Q: This site on a Bacillaceae PepSY domain-containing protein mixes small helical side chains with acidic loops. How can a nanobody cover it when burying carboxylates means stripping away their water?

Target: MRKNFSILMITFMLLSVIGCEKNNDESIQGIAYASLTRTEQAALSDKHGVVKKVESIPNNATIFNKNYHKDKLYSVTFNGDNPEEKIVIYIDTKTNKKVGMIGGD

Starting nanobody: QLQLVESGGGLVQPGGSLRLSCEASGFTISSYHMGWYRQAPGKQRELVAFISRRGRTAYADSVKGRFTISRDNAKNTVYLQMNSLRPEDTAIYYCAAIKFAGAPAGPYWGKGTPVTVSS

Structure prediction before any mutation:
């Protein structure tokens, strides 16, 4: 009885941690997807983008806000059908705004 | 020679319908997203309807619910069904091949087909 209770508590805590982290990435991905035009959304092969923490917006990106918070910056990568077909959205999570992008035009 | 040729434009009364066609030659549309654009006098060319390689569609707000884009890859042809036409739909309509989500970058723009909606 106690051993099974301890196993359930550990499993519950692990699921809670995974769920919280997954919810944060899903929130960031949702903001990025909503920032796409309807044409951009229709061109994707997958609605789900890959979220990564990053420190800066690269030089080849269009920058919408140069004063973004580097410690709260994420990239979200969406894919089209071909390997070269990518849209990358940069989200500042302090403001929850798109601050840069690659591939959108 | 790579071409997109639009047809089906003309003069129509408000509330009327037209069906535009765009036939490609020299390449296959199956490899491209396709779009219908329009340009009214003194205005910038705007995308009004988009269809992906897989058949997903997007529309400008001004035409949503009235226009329907479709593709027939076997006939190498894209269509725009335009219903409930309004005077503000008056424009030259262009077909284009779209390589991804950006501006038209496929093999060719069409020459356009004029549409006039007037009493």
């Amino acid at each position: 009885m106690r051993k099974n209770f301890s196993i359930l508590m550990i499993t519950f805590m692990l699921l809670s941690v995974i769920g919280c982290e997954k919810n944060n990435d899903e929130s960031i991905q949702g903001i990025a997807y909503a920032s796409l035009t309807r044409t951009e959304q229709a061109a994707l092969s997958d609605k789900h983008g890959v979220v990564k923490k990053v420190e800066s917006i690269p030089n080849n990106a269009t920058i919408f806000n140069k004063n973004y918070h580097k410690d709260k910056l994420y990239s979200v990568t969406f894919n089209g059908d071909n390997p070269e077909e990518k849209i990358v959205i940069y989200i500042d999570t302090k403001t929850n705004k798109k601050v840069g992008m690659i591939g959108g035009d | 020679q790579l071409q997109l040729v639009e047809s089906g434009g003309g003069l129509v009364q408000p509330g009327g319908s037209l069906r535009l066609s765009c036939e490609a030659s020299g390449f296959t549309i199956s490899s491209y997203h396709m779009g219908w654009y329009r340009q009214a006098p003194g205005k910038q060319r705007e995308l009004v309807a988009f269809i992906s390689r897989r058949g997903r569609t997007a529309y400008a707000d001004s035409v949503k619910g009235r226009f329907t884009i479709s593709r027939d890859n076997a006939k190498n042809t894209v269509y725009l069904q335009m219903n409930s036409l309004r005077p503000e739909d008056t424009a030259i309509y262009y077909c284009a091949a779209i390589k991804f989500a950006g501006a038209p970058a496929g093999p060719y723009w069409g020459k356009g087909t004029p549409v006039t909606v007037s009493s």

A: The starting design sets binder Phe50 and Phe100 against the target helix, while binder Arg53 and Arg54 pair with an acidic loop. All structures and binding effects here are computed, not measured. Numbering is sequential along each chain, without an antibody scheme, and every mutation is in the binder.

Q: Rate R54G+K99R+F100Y as positive, negative or null for affinity.

A: Strongly negative, most likely. In the parent, meaning the best design so far, Arg54 forms a salt bridge with target Asp81, Lys99 grazes target Glu85, and Phe100 lies between target Ala43 and Ile87. The variant has no reliable pose, and no single mutation can be blamed.

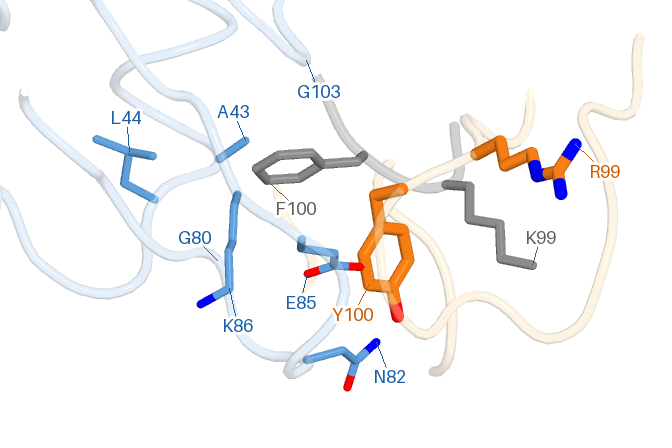
F100Y and K99R on the parent's pose near target Ala43 and Glu85, with old side chains gray, new ones orange and target residues blue. Dashes in these pictures mark polar contacts in a single prediction; the text counts only contacts that most of the models share.

Q: Is binding lost with S52T+R53K+F100M?

A: Yes, predicted binding declines sharply, leaving no trustworthy pose. Lysine keeps the charge that Arg53 offers target Asp81 and Glu85, but flexible methionine may poorly replace the ring against target Ile87.

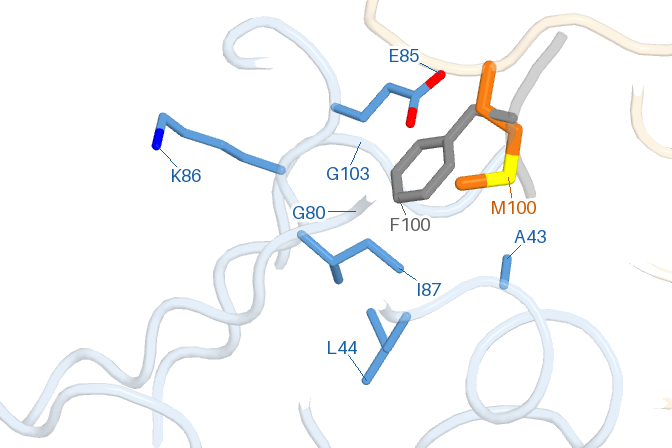
F100M on the parent's pose, near target Ala43 and Ile87.

Q: I'm considering ordering S52Y+R53K. Does it bind better or worse than the parent?

A: Far worse, by prediction, with no settled placement. Binder Ser52 only brushes target Ala42, and tyrosine might crowd that spot, though the lysine could also contribute.

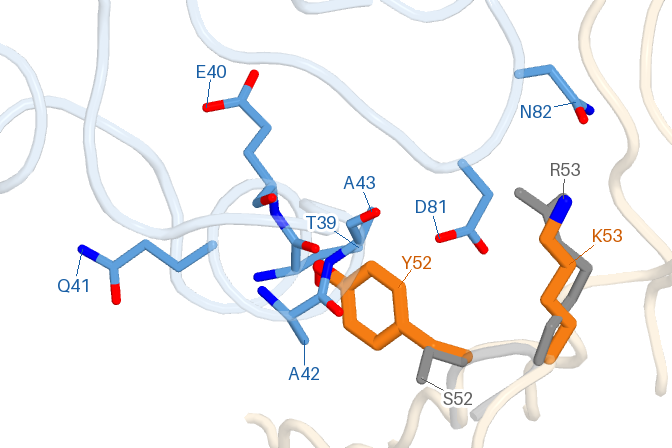
S52Y and R53K on the parent's pose, near target Ala42 and Asp81.

Q: How does R56A+G102A rate for affinity?

A: Negative, most likely. Alanine cannot make Arg56's hydrogen bonds to the target backbone at Ala42 and Leu44, and binder position 102 loses its faint contact. The pose shifts, taking binder Phe100 off target Lys86 and Ile87.

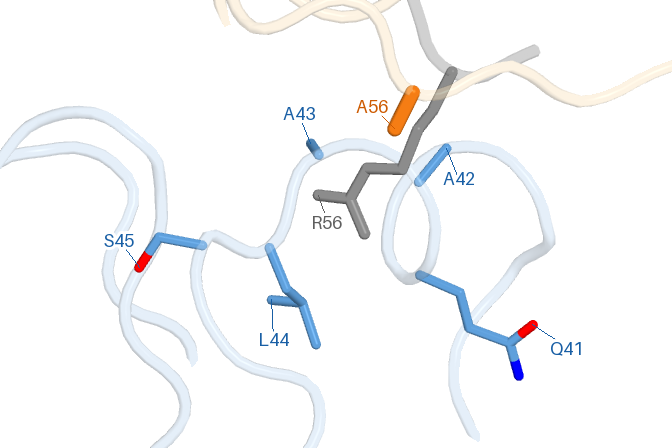
R56A beside target Ala42 and Leu44.

Q: Is binding lost with R53N+R56Y+Y59F?

A: Yes, modelled binding falls steeply, and the pose is uncertain. Two arginines go, one paired with target Asp81 and Glu85, the other bonded to target backbone, which may be costly on an acidic surface.

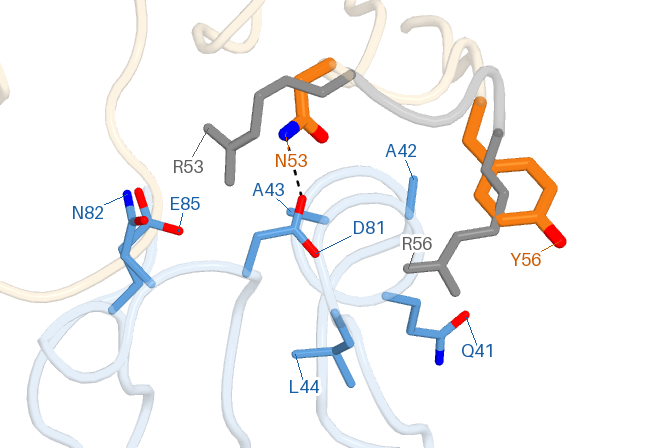
R56Y and R53N near target Ala42, Asp81 and Glu85.

Q: Would F50S+F100Y+A101L bind better or worse?

A: Much worse in the prediction, with no dependable pose. Serine probably cannot cover target Thr39 and Ala42 as Phe50 does, while leucine adds bulk where Ala101 meets target Glu40.

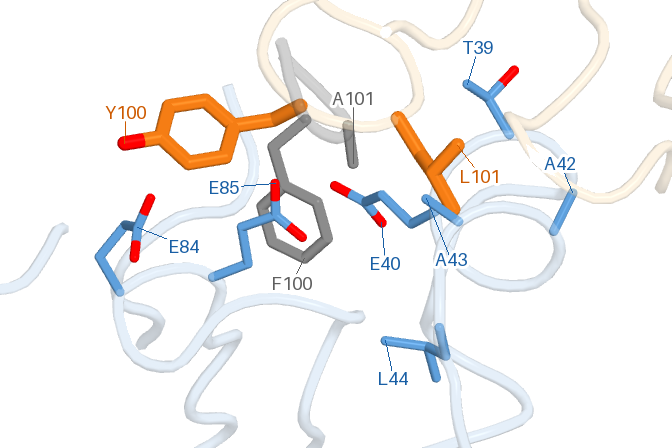
F100Y and A101L on the parent's pose, near target Glu40 and Ala43.

Q: Rate F100M+G102D for affinity.

A: Strongly negative, most likely. No clear pose emerges. The ring against target Ile87 is gone, and the new aspartate may repel target Asp105, which binder Gly102 skims in the parent.

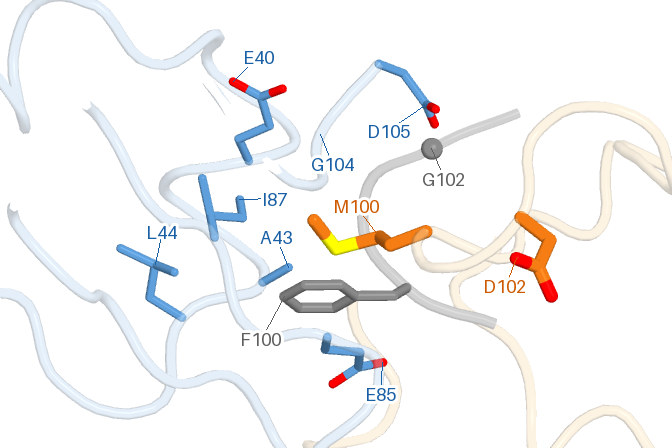
F100M and G102D near target Ile87 and Asp105.

Q: Does H33R+G102H cost binding?

A: Yes, a large loss is predicted, without a credible pose. Binder His33 rests on target Ala43 and binder Gly102 lies near target Gly104, so larger residues may not fit.

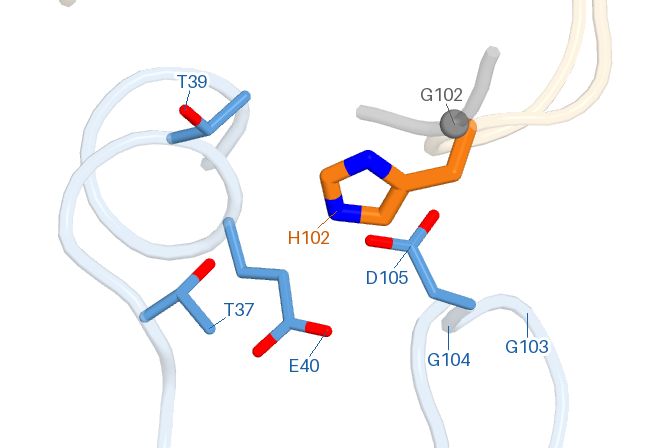
G102H near target Gly104 and Asp105.

Q: Is S52T+R56Y a better or worse order than the parent?

A: Worse; expected binding drops and the placement is unresolved. Threonine adds a branch near target Ala42, and tyrosine may not reproduce Arg56's hydrogen bonds to the backbone there.

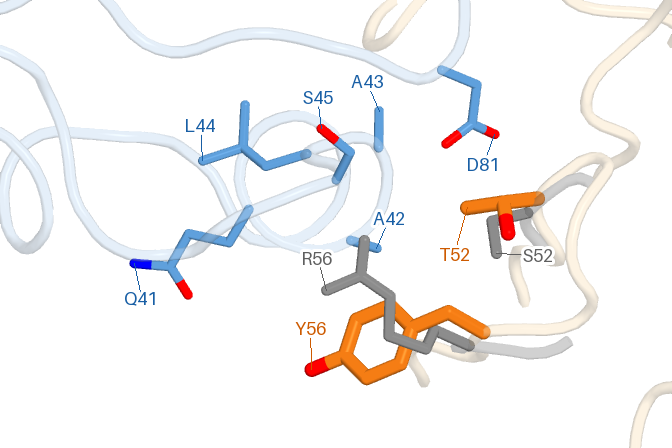
R56Y and S52T near target Ala42 and Leu44.

Q: Positive, negative or null for F100Y+A101G+P104R?

A: Positive, most likely, and this becomes the parent. Tyr100 keeps the packing on target Ala43 and Ile87 and adds hydrogen bonds to target Thr39 and Asp105. Gly101 trades packing on target Glu40 for a backbone bond with target Gly103. Arg104, unlike the proline, bonds to the target backbone at Gly103 and Gly104. Since F100Y also appears in two losing variants, its value may depend on its companions, perhaps the flexible glycine.

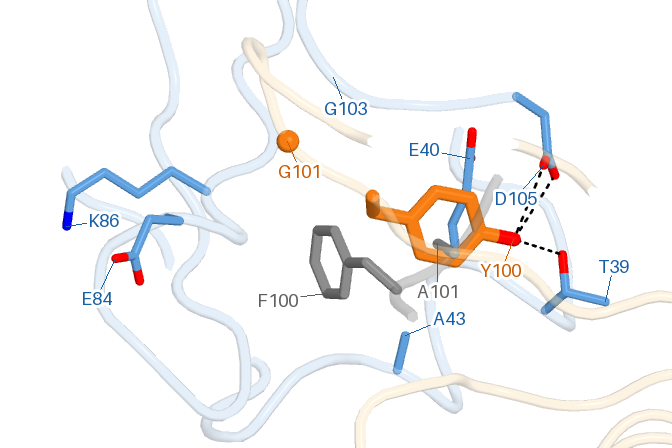
F100Y and A101G near target Thr39, Gly103 and Asp105.

Q: Is binding lost with H33G+Y100F+G101A?

A: Yes, heavily, according to the prediction, and no pose is convincing. This removes the tyrosine hydroxyl, stiffens the binder backbone facing target Gly103, and deletes the histidine covering target Ala43. Any of these could matter.

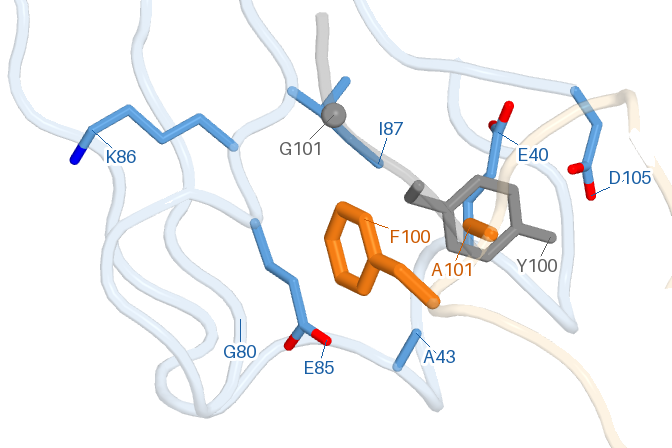
Y100F and G101A near target Ala43, Ile87 and Asp105.

Q: If I order R56N+G106Q, should I expect better or worse binding?

A: Better; predicted binding improves, and both mutations carry forward. In the parent, Arg56 now merely leans on target Ala42, whereas the shorter Asn56 also hydrogen-bonds to its backbone. Binder position 106 has no lasting contact before or after. Elsewhere, binder Arg104 loses its bonds, while binder Gly102, Ala103 and Ala105 pair backbone to backbone with the target's Gly103–Gly104 stretch. Neither mutation can take sole credit.

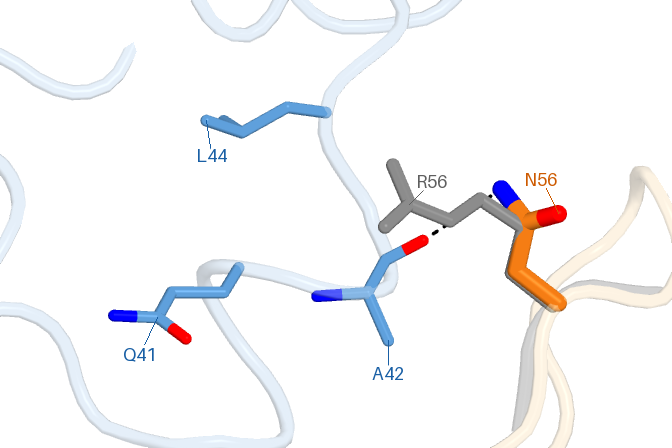
R56N beside target Ala42.

Q: Rate A58V+K99R+P107Y for affinity.

A: Positive, most likely, giving a new parent. Val58 extends the alanine's packing from target Arg38 to Thr39. Arg99 forms a salt bridge with target Glu85, which lysine hardly reaches. Tyr107 lies against target Asp105 and hydrogen-bonds to it, where proline has no stable contact. Together these appear to outweigh the lost bridge between binder Arg53 and target Asp81.

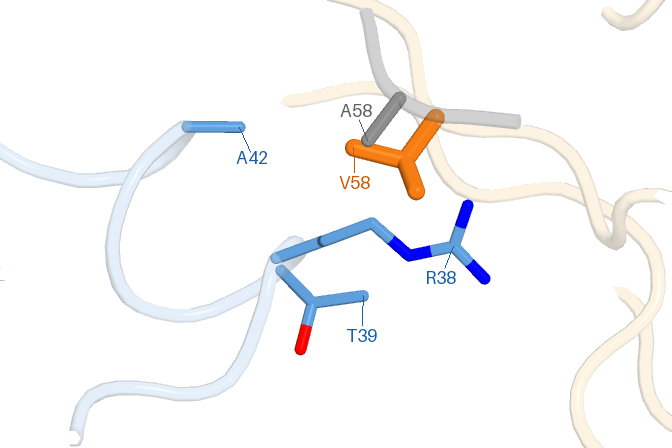
A58V beside target Arg38 and Thr39.

Q: Is binding lost with Y59E+Y100L+A105Y?

A: Yes, computed binding declines. Binder positions 59 and 105 keep their backbone bonds, but Leu100 sits on target Glu84 and Glu85, abandoning the tyrosine's contacts with the helix and target Ile87. That move is a plausible cause.

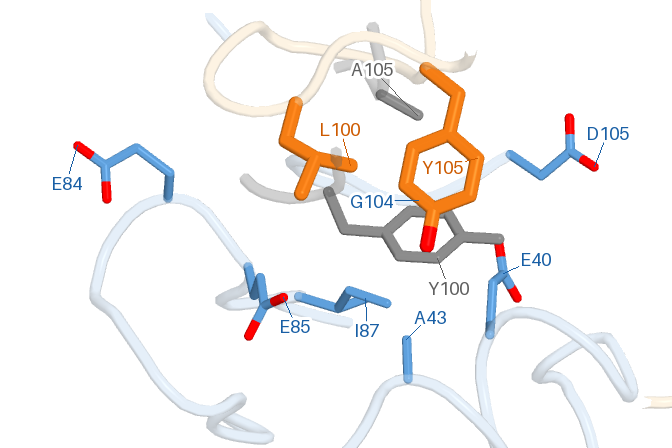
Y100L and A105Y near target Glu85, Ile87 and Gly104.

Q: Would Y100T+G101E bind better or worse?

A: Far worse, as modelled. Thr100 touches target Glu85 and Gly103 but seems too short to reach the helix. Glu101 loses the glycine's backbone bond to target Gly103 and brings negative charge toward an acidic site.

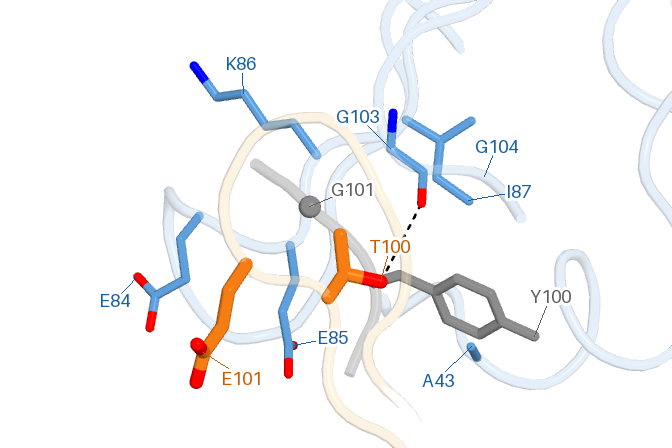
Y100T and G101E near target Glu85 and Gly103.

Q: How does F50Q+G101S rate?

A: Strongly negative, most likely, with no reliable pose. Polar glutamine replaces the ring over target Thr39 and Ala42, and serine may hinder the backbone shape that lets binder Gly101 meet target Gly103.

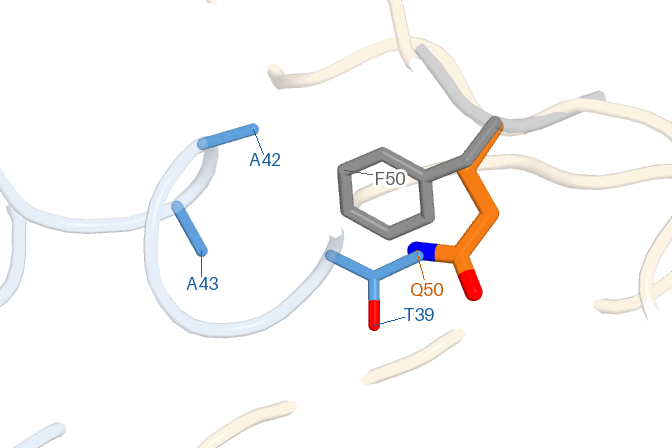
F50Q on the parent's pose, near target Thr39 and Ala42.

Q: Is binding lost with R53K+Y100H+G102Y?

A: Yes, predicted binding drops sharply, even though Lys53 gains salt bridges to target Asp81 and Glu85, and Tyr102 gains a backbone bond to target Glu84. His100 leaves the helix and target Ile87, and binder Gly101 loses its bond. New loop contacts apparently cannot make up for these losses.

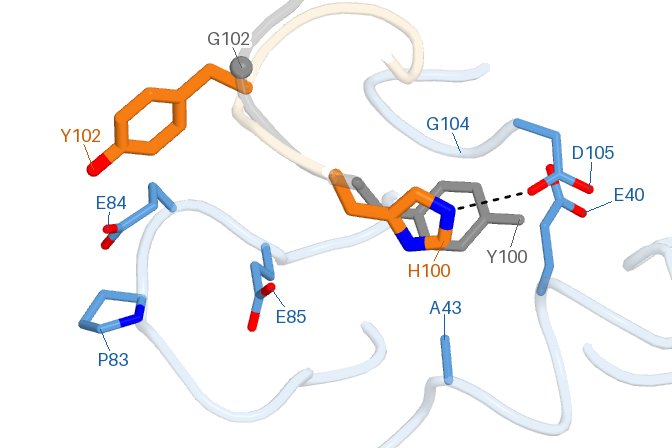
Y100H and G102Y near target Glu84, Glu85 and Asp105.

Q: I'm weighing an order of S52I+A103W. Better or worse?

A: Neither; predicted binding is about the same, so the parent stays. Ile52 fits more closely against target Ala42 and Ala43, and Trp103 keeps its backbone bond while reaching target Pro58, Asn60 and Ile102. Binder Phe50, Asn56 and Val58 each lose a helix contact, however, perhaps cancelling the gains.

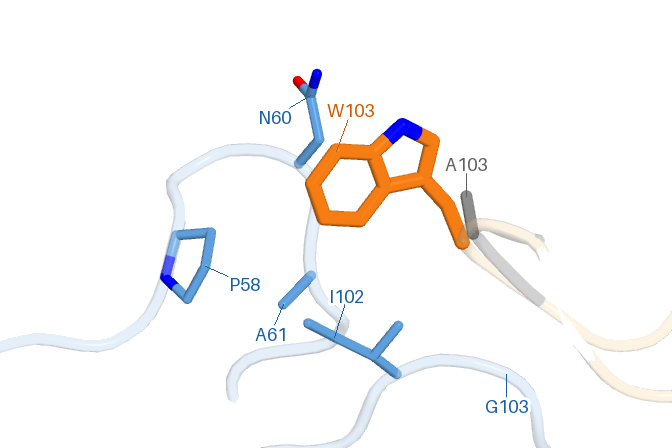
A103W near target Pro58, Asn60 and Ile102.

Q: Rate H33L+F50Q+G102E for affinity.

A: Strongly negative, most likely, and the pose is undetermined. Two rings covering target Thr39, Ala42 and Ala43 disappear, and the new glutamate may repel target Glu84.

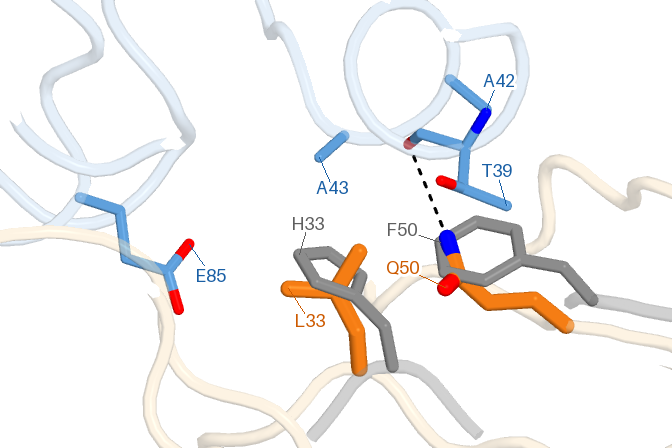
F50Q and H33L near target Thr39, Ala42 and Ala43.

Q: Which design comes out best overall?

A: The one carrying R56N+A58V+K99R+F100Y+A101G+P104R+G106Q+P107Y. It is predicted to bind far better than the start, with a confidently modelled interface.

Final nanobody: QLQLVESGGGLVQPGGSLRLSCEASGFTISSYHMGWYRQAPGKQRELVAFISRRGNTVYADSVKGRFTISRDNAKNTVYLQMNSLRPEDTAIYYCAAIRYGGARAQYYWGKGTPVTVSS

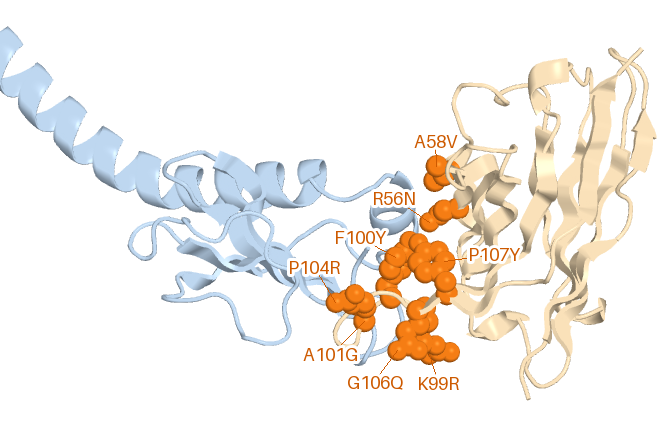
The final complex, with the target pale blue, the binder pale orange and side chains that differ from the start as orange spheres.

Q: What does this target want from a binder?

A: The predictions favor covering the target helix with binder His33, Leu47, Phe50 and Val58, with Asn56 bonding to its backbone. They favor tyrosine at binder position 100, spanning target Thr39 to Ile87, then glycine at 101 in a loop whose backbone pairs with target Gly103 and Gly104. Around the edge, binder Arg54, Arg99 and Tyr107 offer charge or hydrogen bonds to target Asp81, Glu85 and Asp105, respectively.

They disfavor smaller side chains at binder position 100, polar replacements for Phe50, replacing His33, and acids at 101 or 102. Extra contacts seem to help little when the hold on the helix loosens. Because every variant combines mutations, these preferences at single positions remain inferences.